The target is a carrier domain-containing protein from Myxococcota.

Target sequence: MSTETQSSIRDELLTYIKTELASPNSGDLEADTNLSGVVDSTAVMEVVVWIEGKYGFDVEIDDITPDNFGSVNTLVAYIEKHRKK

Starting nanobody, numbered sequentially along its chain: QVQLVESGGGLVQAGDSLTLSCAASGRTDSILAMGWFRQHPGKEREFVASIYILSGKTYYADSVKGRFTISRDDVKNMVYLQMNSLKPEDTAVYYCAAITVELGGGGAGSSYYWGQGTQVTVSS

Predicted starting complex, target first:
């Protein structure tokens, strides 16, 4: 039943990015949207801090890569892999 | 697009203290973290200390914990490394680093910018 957990993380990330980090035009953000087109580098830095506080692990600098930080979907996978259970 | 200038190195005796400084200029609003690395003669560059800009969280290599302190001046884009109880094995070129978030191709990634290095020599 990990599908509900991943869906919860996805919804929390989408809500956080839409409400706290994005401009008024961010209403087009979907879980598969390429983040490089919708957030700036300051927003990505705030996402890192938010993930660390919310999910209880440190984001390694070398993990900040397009493969992990490409979209909300890839971030969910990254969080699931690293969060403490 | 980030330039880093270190200062404060020099020759000291074992047990002495030194403070290294690093000034960042250019596009500093994308800096995630700043830190210090060092390179011993004939060795690869190794991590010493870092500080995350937004959270203020600090990290240290085990070899310097309790002796070195990293800090930041919020106003001046300056990072400091206070080095206490220096040992001959601390002799190295110390490099300031800035780690930035860069956007491109498939999302976000990190990039490193480096200063020119400052020599610290600790004699016995």
């Amino acid at each position: 039943m990990s599908t509900e957990t991943q869906s919860s993380i996805r919804d929390e990330l989408l809500t956080y990015i839409k409400t706290e980090l994005a401009s008024p035009n961010s209403g087009d953000l979907e879980a598969d949207t390429n983040l490089s087109g919708v957030v700036d580098s300051t927003a990505v830095m705030e996402v890192v801090v938010w993930i660390e506080g919310k999910y209880g692990f440190d984001v390694e600098i070398d993990d900040i890569t397009p493969d992990n930080f490409g979209s909300v979907n890839t971030l969910v996978a990254y969080i699931e892999k690293h969060r403490k259970k | 697009q980030v330039q880093l200038v270190e200062s404060g190195g020099g020759l000291v005796q074992a047990g002495d203290s030194l403070t290294l400084s690093c000034a960042a200029s250019g596009r500093t609003d994308s800096i995630l973290a700043m830190g210090w690395f060092r390179q011993h003669p004939g060795k690869e560059r190794e991590f010493v200390a870092s500080i995350y800009i937004l959270s203020g969280k600090t990290y240290y290599a085990d070899s310097v914990k309790g002796r070195f302190t990293i800090s930041r001046d919020d106003v001046k884009n300056m990072v400091y490394l206070q080095m206490n109880s220096l040992k001959p094995e601390d002799t190295a070129v110390y490099y300031c680093a800035a780690i930035t978030v860069e956007l491109g191709g498939g999302g976000a990634g990190s990039s490193y910018y480096w200063g020119q290095g400052t020599q610290v020599t600790v004699s016995s």

All structures and outcomes here are computed predictions, untested by experiment.

Is the Gly107Ser + Ala108Val variant predicted to bind more strongly than the starting design? No, about equally. Both substitutions lie in the binder's CDR3 loop. Neither design settles into a reliable position on the target, so there are no contacts to compare. The starting design remains the incumbent, the best so far.

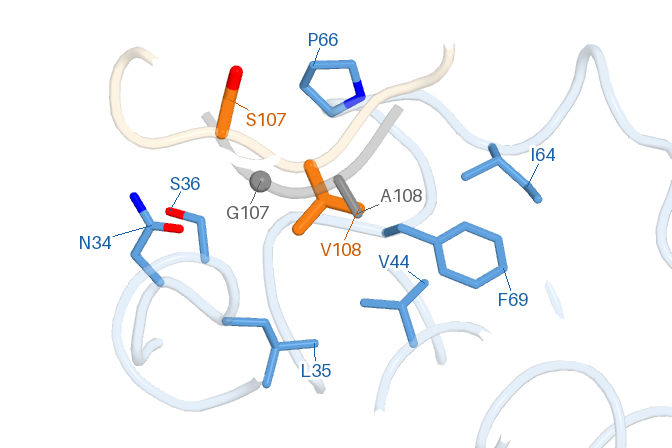
Gly107Ser + Ala108Val near target Ser36, Val44 and Phe69, with old side chains gray, new ones orange and target residues blue. Dashes in these pictures mark polar contacts in a single prediction; a bond that most other predictions lack is treated as absent in the text.

Is the Gly104Tyr variant a weaker or stronger partner for the target? Far stronger, the prediction suggests. The binder now has a well-defined pose, in which Tyr104 of CDR3 rests against target Pro66 and its backbone hydrogen-bonds to target Ser36. Aromatic rings pair well with proline, and replacing a glycine may also steady this flexible loop. The variant becomes the incumbent.

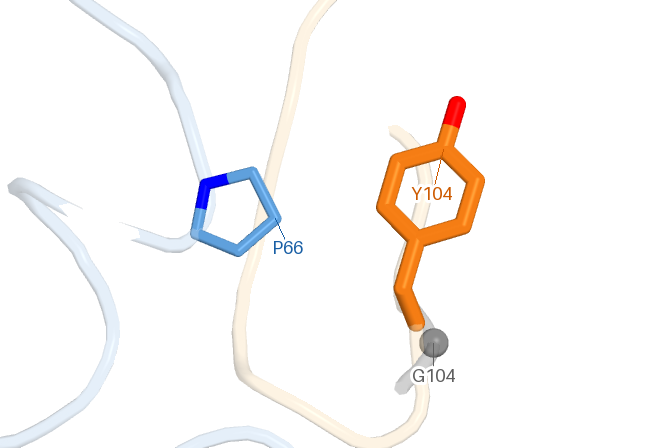
Gly104Tyr beside target Pro66.

What is the verdict on Tyr104Leu + Ala108Gly: a help, a hindrance, or neither? A large hindrance to predicted binding. Leu104 trades the tyrosine's contacts for target Ile64, Thr65 and Phe69. Ala108 had touched target Val44 and made a backbone hydrogen bond with Phe69, whereas glycine holds nothing steadily. The pose shifts, and binder Leu54 leaves target Glu46 and Val49. Either substitution could be responsible, and both are dropped.

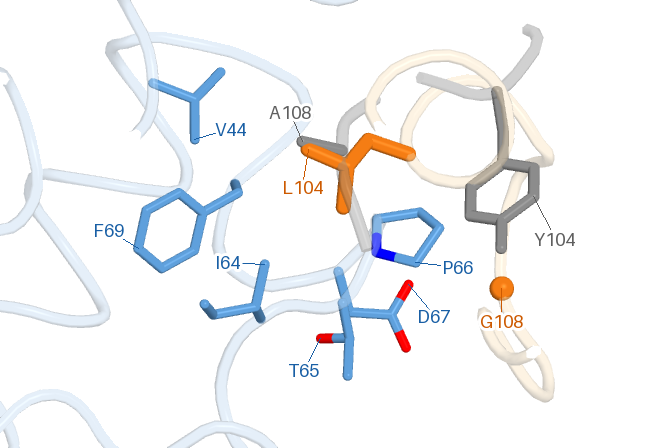
Tyr104Leu + Ala108Gly with target Val44, Ile64, Pro66 and Phe69.

Suppose Ala108Phe + Gly109Tyr is swapped in. Would that be an upgrade for predicted binding? No, a downgrade. Phe108 spreads across target Ser36, Val39, Asp40, Ser41 and Val44 but lacks alanine's bond to Phe69. Tyr109 leans on target Pro66, which the glycine only brushed, while binder Tyr104 loses both Pro66 and Ser36. The new rings seem to displace existing contacts, and the incumbent stays.

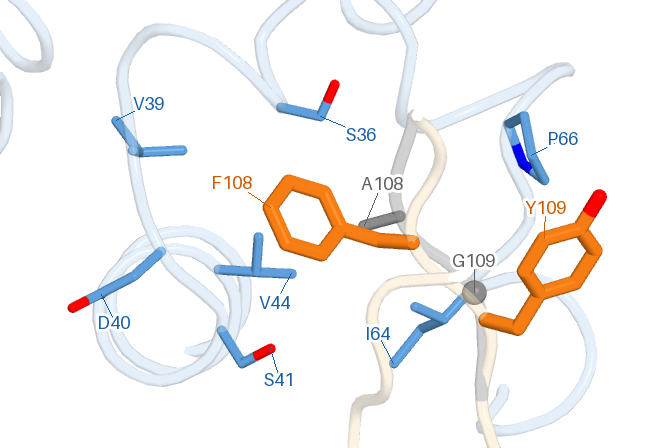
Ala108Phe + Gly109Tyr with target Val39, Asp40, Val44 and Pro66.

Is Gly107Ser + Ala108Trp expected to improve, impair or maintain binding? It likely impairs it greatly. Ser107 meets target Pro66, where glycine made only glancing contact. Trp108 covers the target from Leu35 to Val44 and hydrogen-bonds to the Val39 backbone, but the bond to Phe69 goes. Binder Val101 also loses its bond to target Ser41 and its contact with Met45, and binder Leu103 leaves Asp40. Added bulk may be prying the loop away, so the pair is discarded.

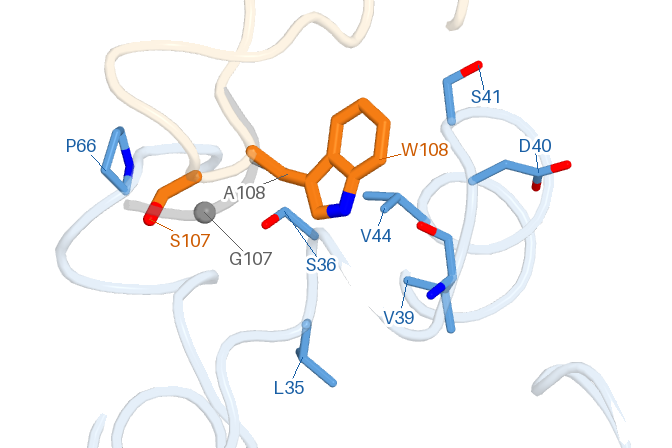
Gly107Ser + Ala108Trp with target Leu35, Val39, Val44 and Pro66.

Is the Gly106Thr variant predicted to be a stronger binder than the incumbent? No, far weaker. Gly106 in CDR3 only grazes target Asn34, Pro66 and Gly70, yet with threonine there the binder has no dependable pose. The loop may need a backbone shape that glycine adopts easily and a branched residue resists. Glycine stays.

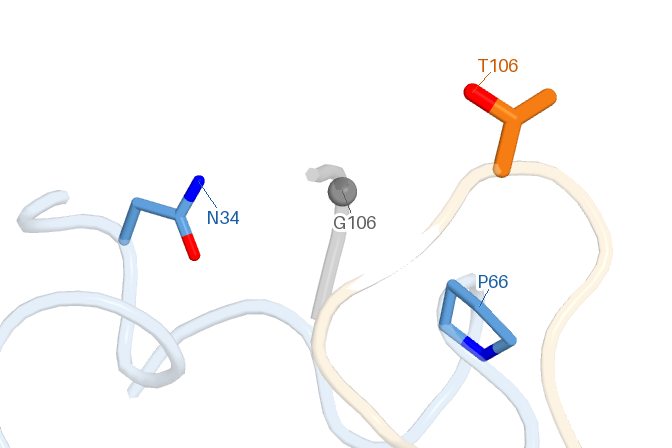
Gly106Thr, laid onto the incumbent's pose, near target Asn34 and Pro66.

Does Gly106Lys make a weaker or stronger partner? Far weaker, according to the prediction. Lysine is long, flexible and charged, quite unlike threonine, but the binder again cannot be placed reliably. The shared outcome suggests that this bend tolerates side chains poorly, whether for lack of room or through backbone strain. The incumbent is unchanged.

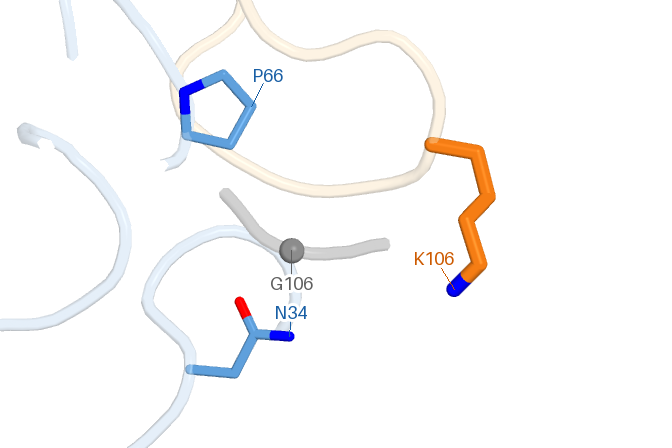
Gly106Lys, laid onto the incumbent's pose, near target Asn34 and Pro66.

Is Val101Ile + Ser110Val a help, a hindrance, or neither? A help to predicted binding. In CDR3, Ile101 keeps valine's contacts with target Ser41, Val44 and Met45 and also reaches Ile64, though its backbone bond to Ser41 goes. Val110 gives up serine's hydrogen bonds to the backbone of target Ile61 and Ile64 and nestles against both residues. Modestly larger hydrophobic side chains plausibly suit this greasy patch, but the credit cannot be divided. Both are carried forward.

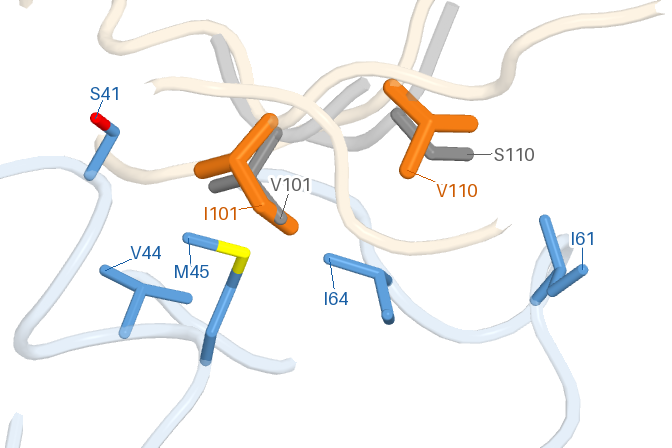
Val101Ile + Ser110Val with target Val44, Met45, Ile61 and Ile64.

Suppose Ile101Lys + Gly106Gln goes in. Would predicted binding get an upgrade? No, a steep downgrade. The binder no longer finds a trustworthy pose. Lysine would put a charge where Ile101 meets target Val44, Met45 and Ile64, which is probably costly. However, the other replacements of Gly106 lost the pose unaided, so lysine's share is unknown. Neither is kept.

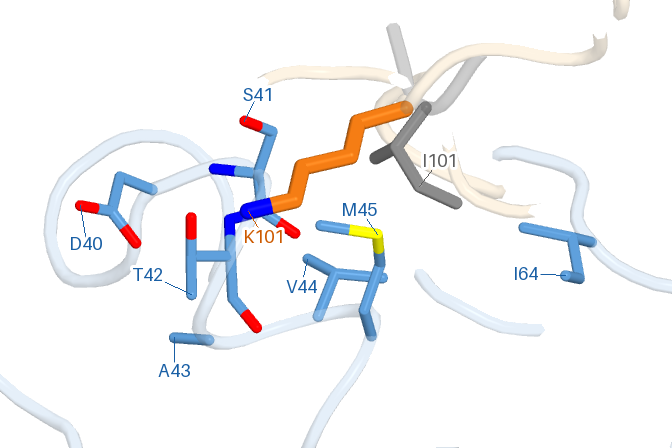
Ile101Lys, laid onto the incumbent's pose, among target Ser41, Val44, Met45 and Ile64.

Should Tyr104Ala improve, impair or maintain binding? The prediction is that it impairs it. Alanine only skims target Ser36 and Pro66, where tyrosine had a backbone hydrogen bond and close ring contact. Binder Ile101 also slips off target Met45. Since a backbone bond vanishes along with the side chain, the ring probably helps position the wider loop. Tyrosine is retained.

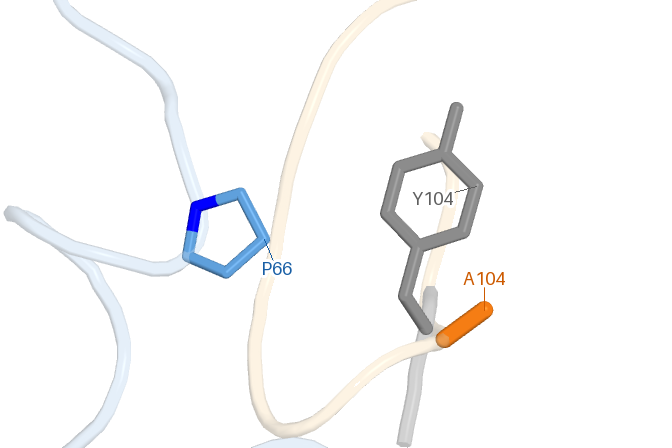
Tyr104Ala beside target Pro66.

Is the Ala108Tyr variant modelled as a stronger binder than the incumbent? No, weaker. Tyrosine reaches beyond target Val44 to Leu35, Ser36, Val39, Asp40 and Ser41, and bonds to the Val39 backbone. It keeps alanine's backbone bond with Phe69 but not the one with Thr65. Meanwhile binder Ile101 loses target Ile64, Leu103 loses Asp40, and Tyr104 loses its bond to Ser36. Tested alone, an aromatic ring here appears to gain contacts at its neighbours' expense. Alanine stays.

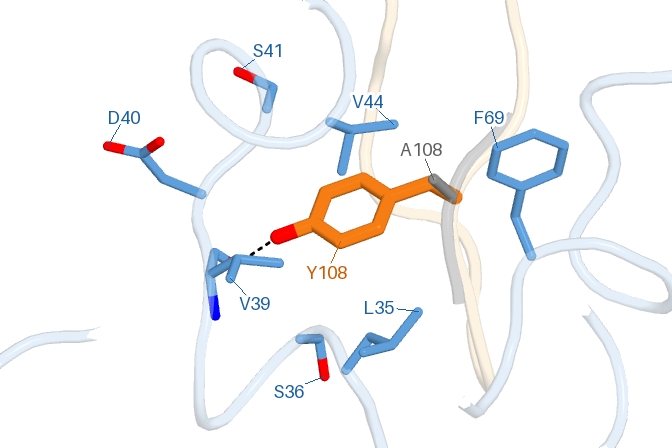
Ala108Tyr with target Leu35, Val39, Asp40, Val44 and Phe69.

Is the Tyr59Arg variant a weaker or stronger predicted partner? Apparently neither. In CDR2, a hydrogen bond from tyrosine to target Asp58 gives way to a salt bridge from arginine to target Glu60. Binder Tyr52 also gains a bond to the backbone of target Val59. This looks like an even trade of polar contacts, and the incumbent stands.

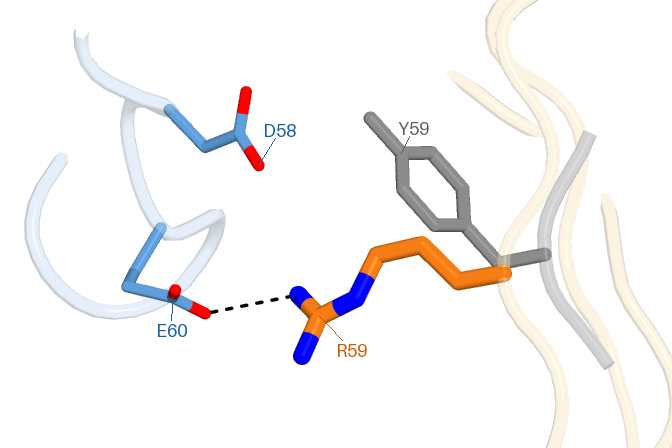
Tyr59Arg with target Asp58 and Glu60.

What is the verdict on Leu54Phe + Gly105Arg: help, hindrance, or neither? A major hindrance to modelled binding. Leu54 of CDR2 had lain against target Met45, Glu46 and Val49, and the Gly105 backbone in CDR3 had bonded to target Asn34. The variant has no credible pose. Phenylalanine may crowd the helix, or arginine may distort the glycine-rich bend, but this round cannot tell which. Both are set aside.

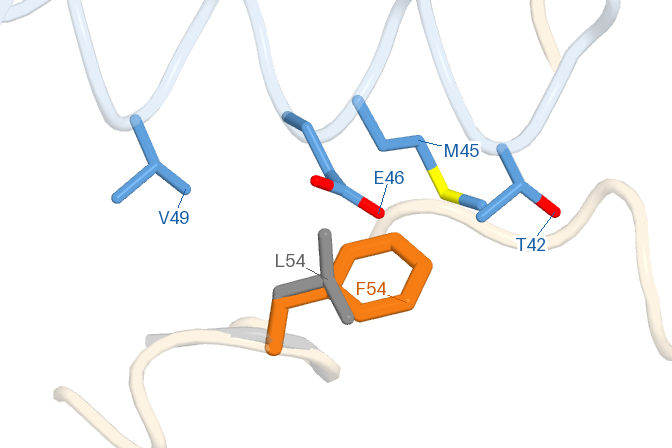
Leu54Phe, laid onto the incumbent's pose, near target Met45, Glu46 and Val49.

Suppose Tyr104Ile + Gly107Trp is introduced. Would that be an upgrade for predicted binding? No, a severe downgrade. The variant cannot be placed with confidence. It removes the ring from target Pro66 and puts the largest side chain where Gly107 lay lightly against target Asn34, Ser36, Pro66, Phe69 and Gly70. Either change could unseat the loop, and the incumbent holds.

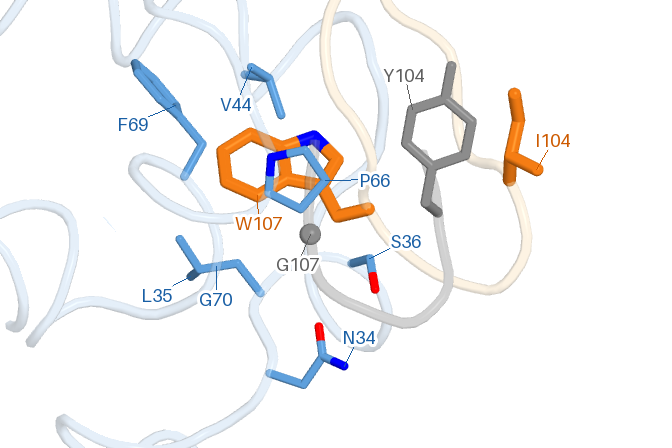
Tyr104Ile + Gly107Trp, laid onto the incumbent's pose, near target Ser36, Pro66 and Phe69.

Is Tyr52Arg + Ala108Pro expected to improve, impair or maintain binding? It likely improves it. In CDR2, Arg52 exchanges tyrosine's contact with target Ile61 for a salt bridge to target Glu52 and a hydrogen bond to the Val59 backbone. Pro108 lacks alanine's backbone bonds but fits against target Leu35 and Phe69 as well as Val44. Binder Gly107 gains a backbone bond to target Ser36, while binder Tyr112 stops resting on Ile61. Charge pairing and a compact, rigid ring may both contribute, though neither is tested alone. The pair joins the incumbent.

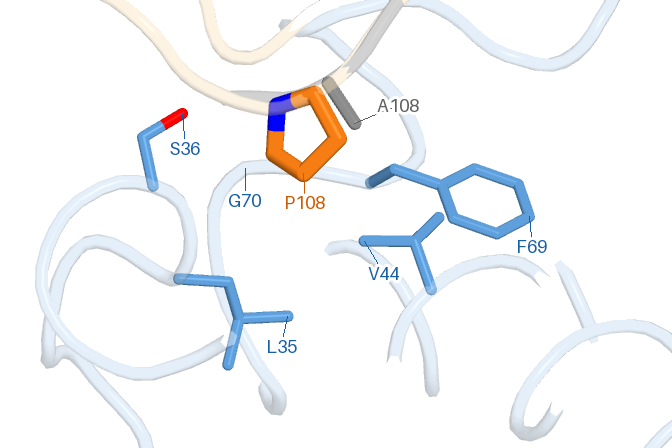
Ala108Pro with target Leu35, Val44 and Phe69.

Is the Ser55Leu variant predicted to bind more strongly than the incumbent? No, it is roughly equivalent. Leucine in CDR2 makes firm contact with target Val49, which serine scarcely reached, but binder Lys57 loses its salt bridge to target Glu52. The gain and loss may cancel, and serine stays.

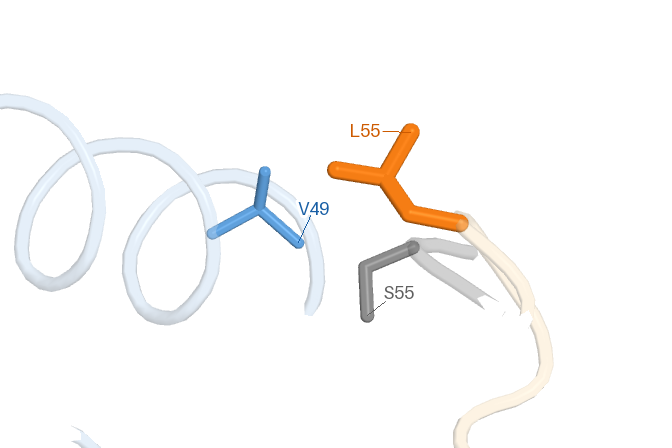
Ser55Leu beside target Val49.

The best design overall carries Tyr52Arg + Val101Ile + Gly104Tyr + Ala108Pro + Ser110Val. It is predicted to bind far better than the starting design, with a confidently modelled interface.

Final sequence: QVQLVESGGGLVQAGDSLTLSCAASGRTDSILAMGWFRQHPGKEREFVASIRILSGKTYYADSVKGRFTISRDDVKNMVYLQMNSLKPEDTAVYYCAAITIELYGGGPGVSYYWGQGTQVTVSS

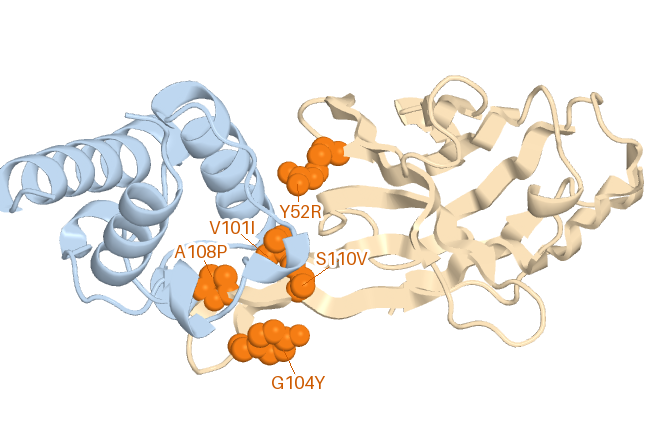
The final complex, with the target pale blue, the binder pale orange and side chains that differ from the start as orange spheres.

The predictions favor moderately sized hydrophobic side chains over the target's nonpolar face. Binder Leu32 and Leu54 cover target Met45, while Ile99, Ile101 and Val110 share the patch formed by target Val44, Met45, Ile61 and Ile64. Position 108 does best with something compact, such as proline against target Leu35, Val44 and Phe69. Position 104 favors tyrosine against target Pro66, the one substitution that alone produces a defined pose.

Around that core, the favored design meets target Glu52 and Asp58 with positive charges from binder Arg52 and Lys57, and binder Tyr59 and Tyr112 hydrogen-bond to target Asp58 and Asp62. It also keeps glycines at 105 to 107, where the loop backbone bonds to target Asn34 and Ser36.

The predictions argue against replacing Gly106, removing the ring at 104, or putting an aromatic residue at 108, and less certainly against a charge at 101 or bulk at 105 and 107. They favor new contacts that leave the rest of the loop seated.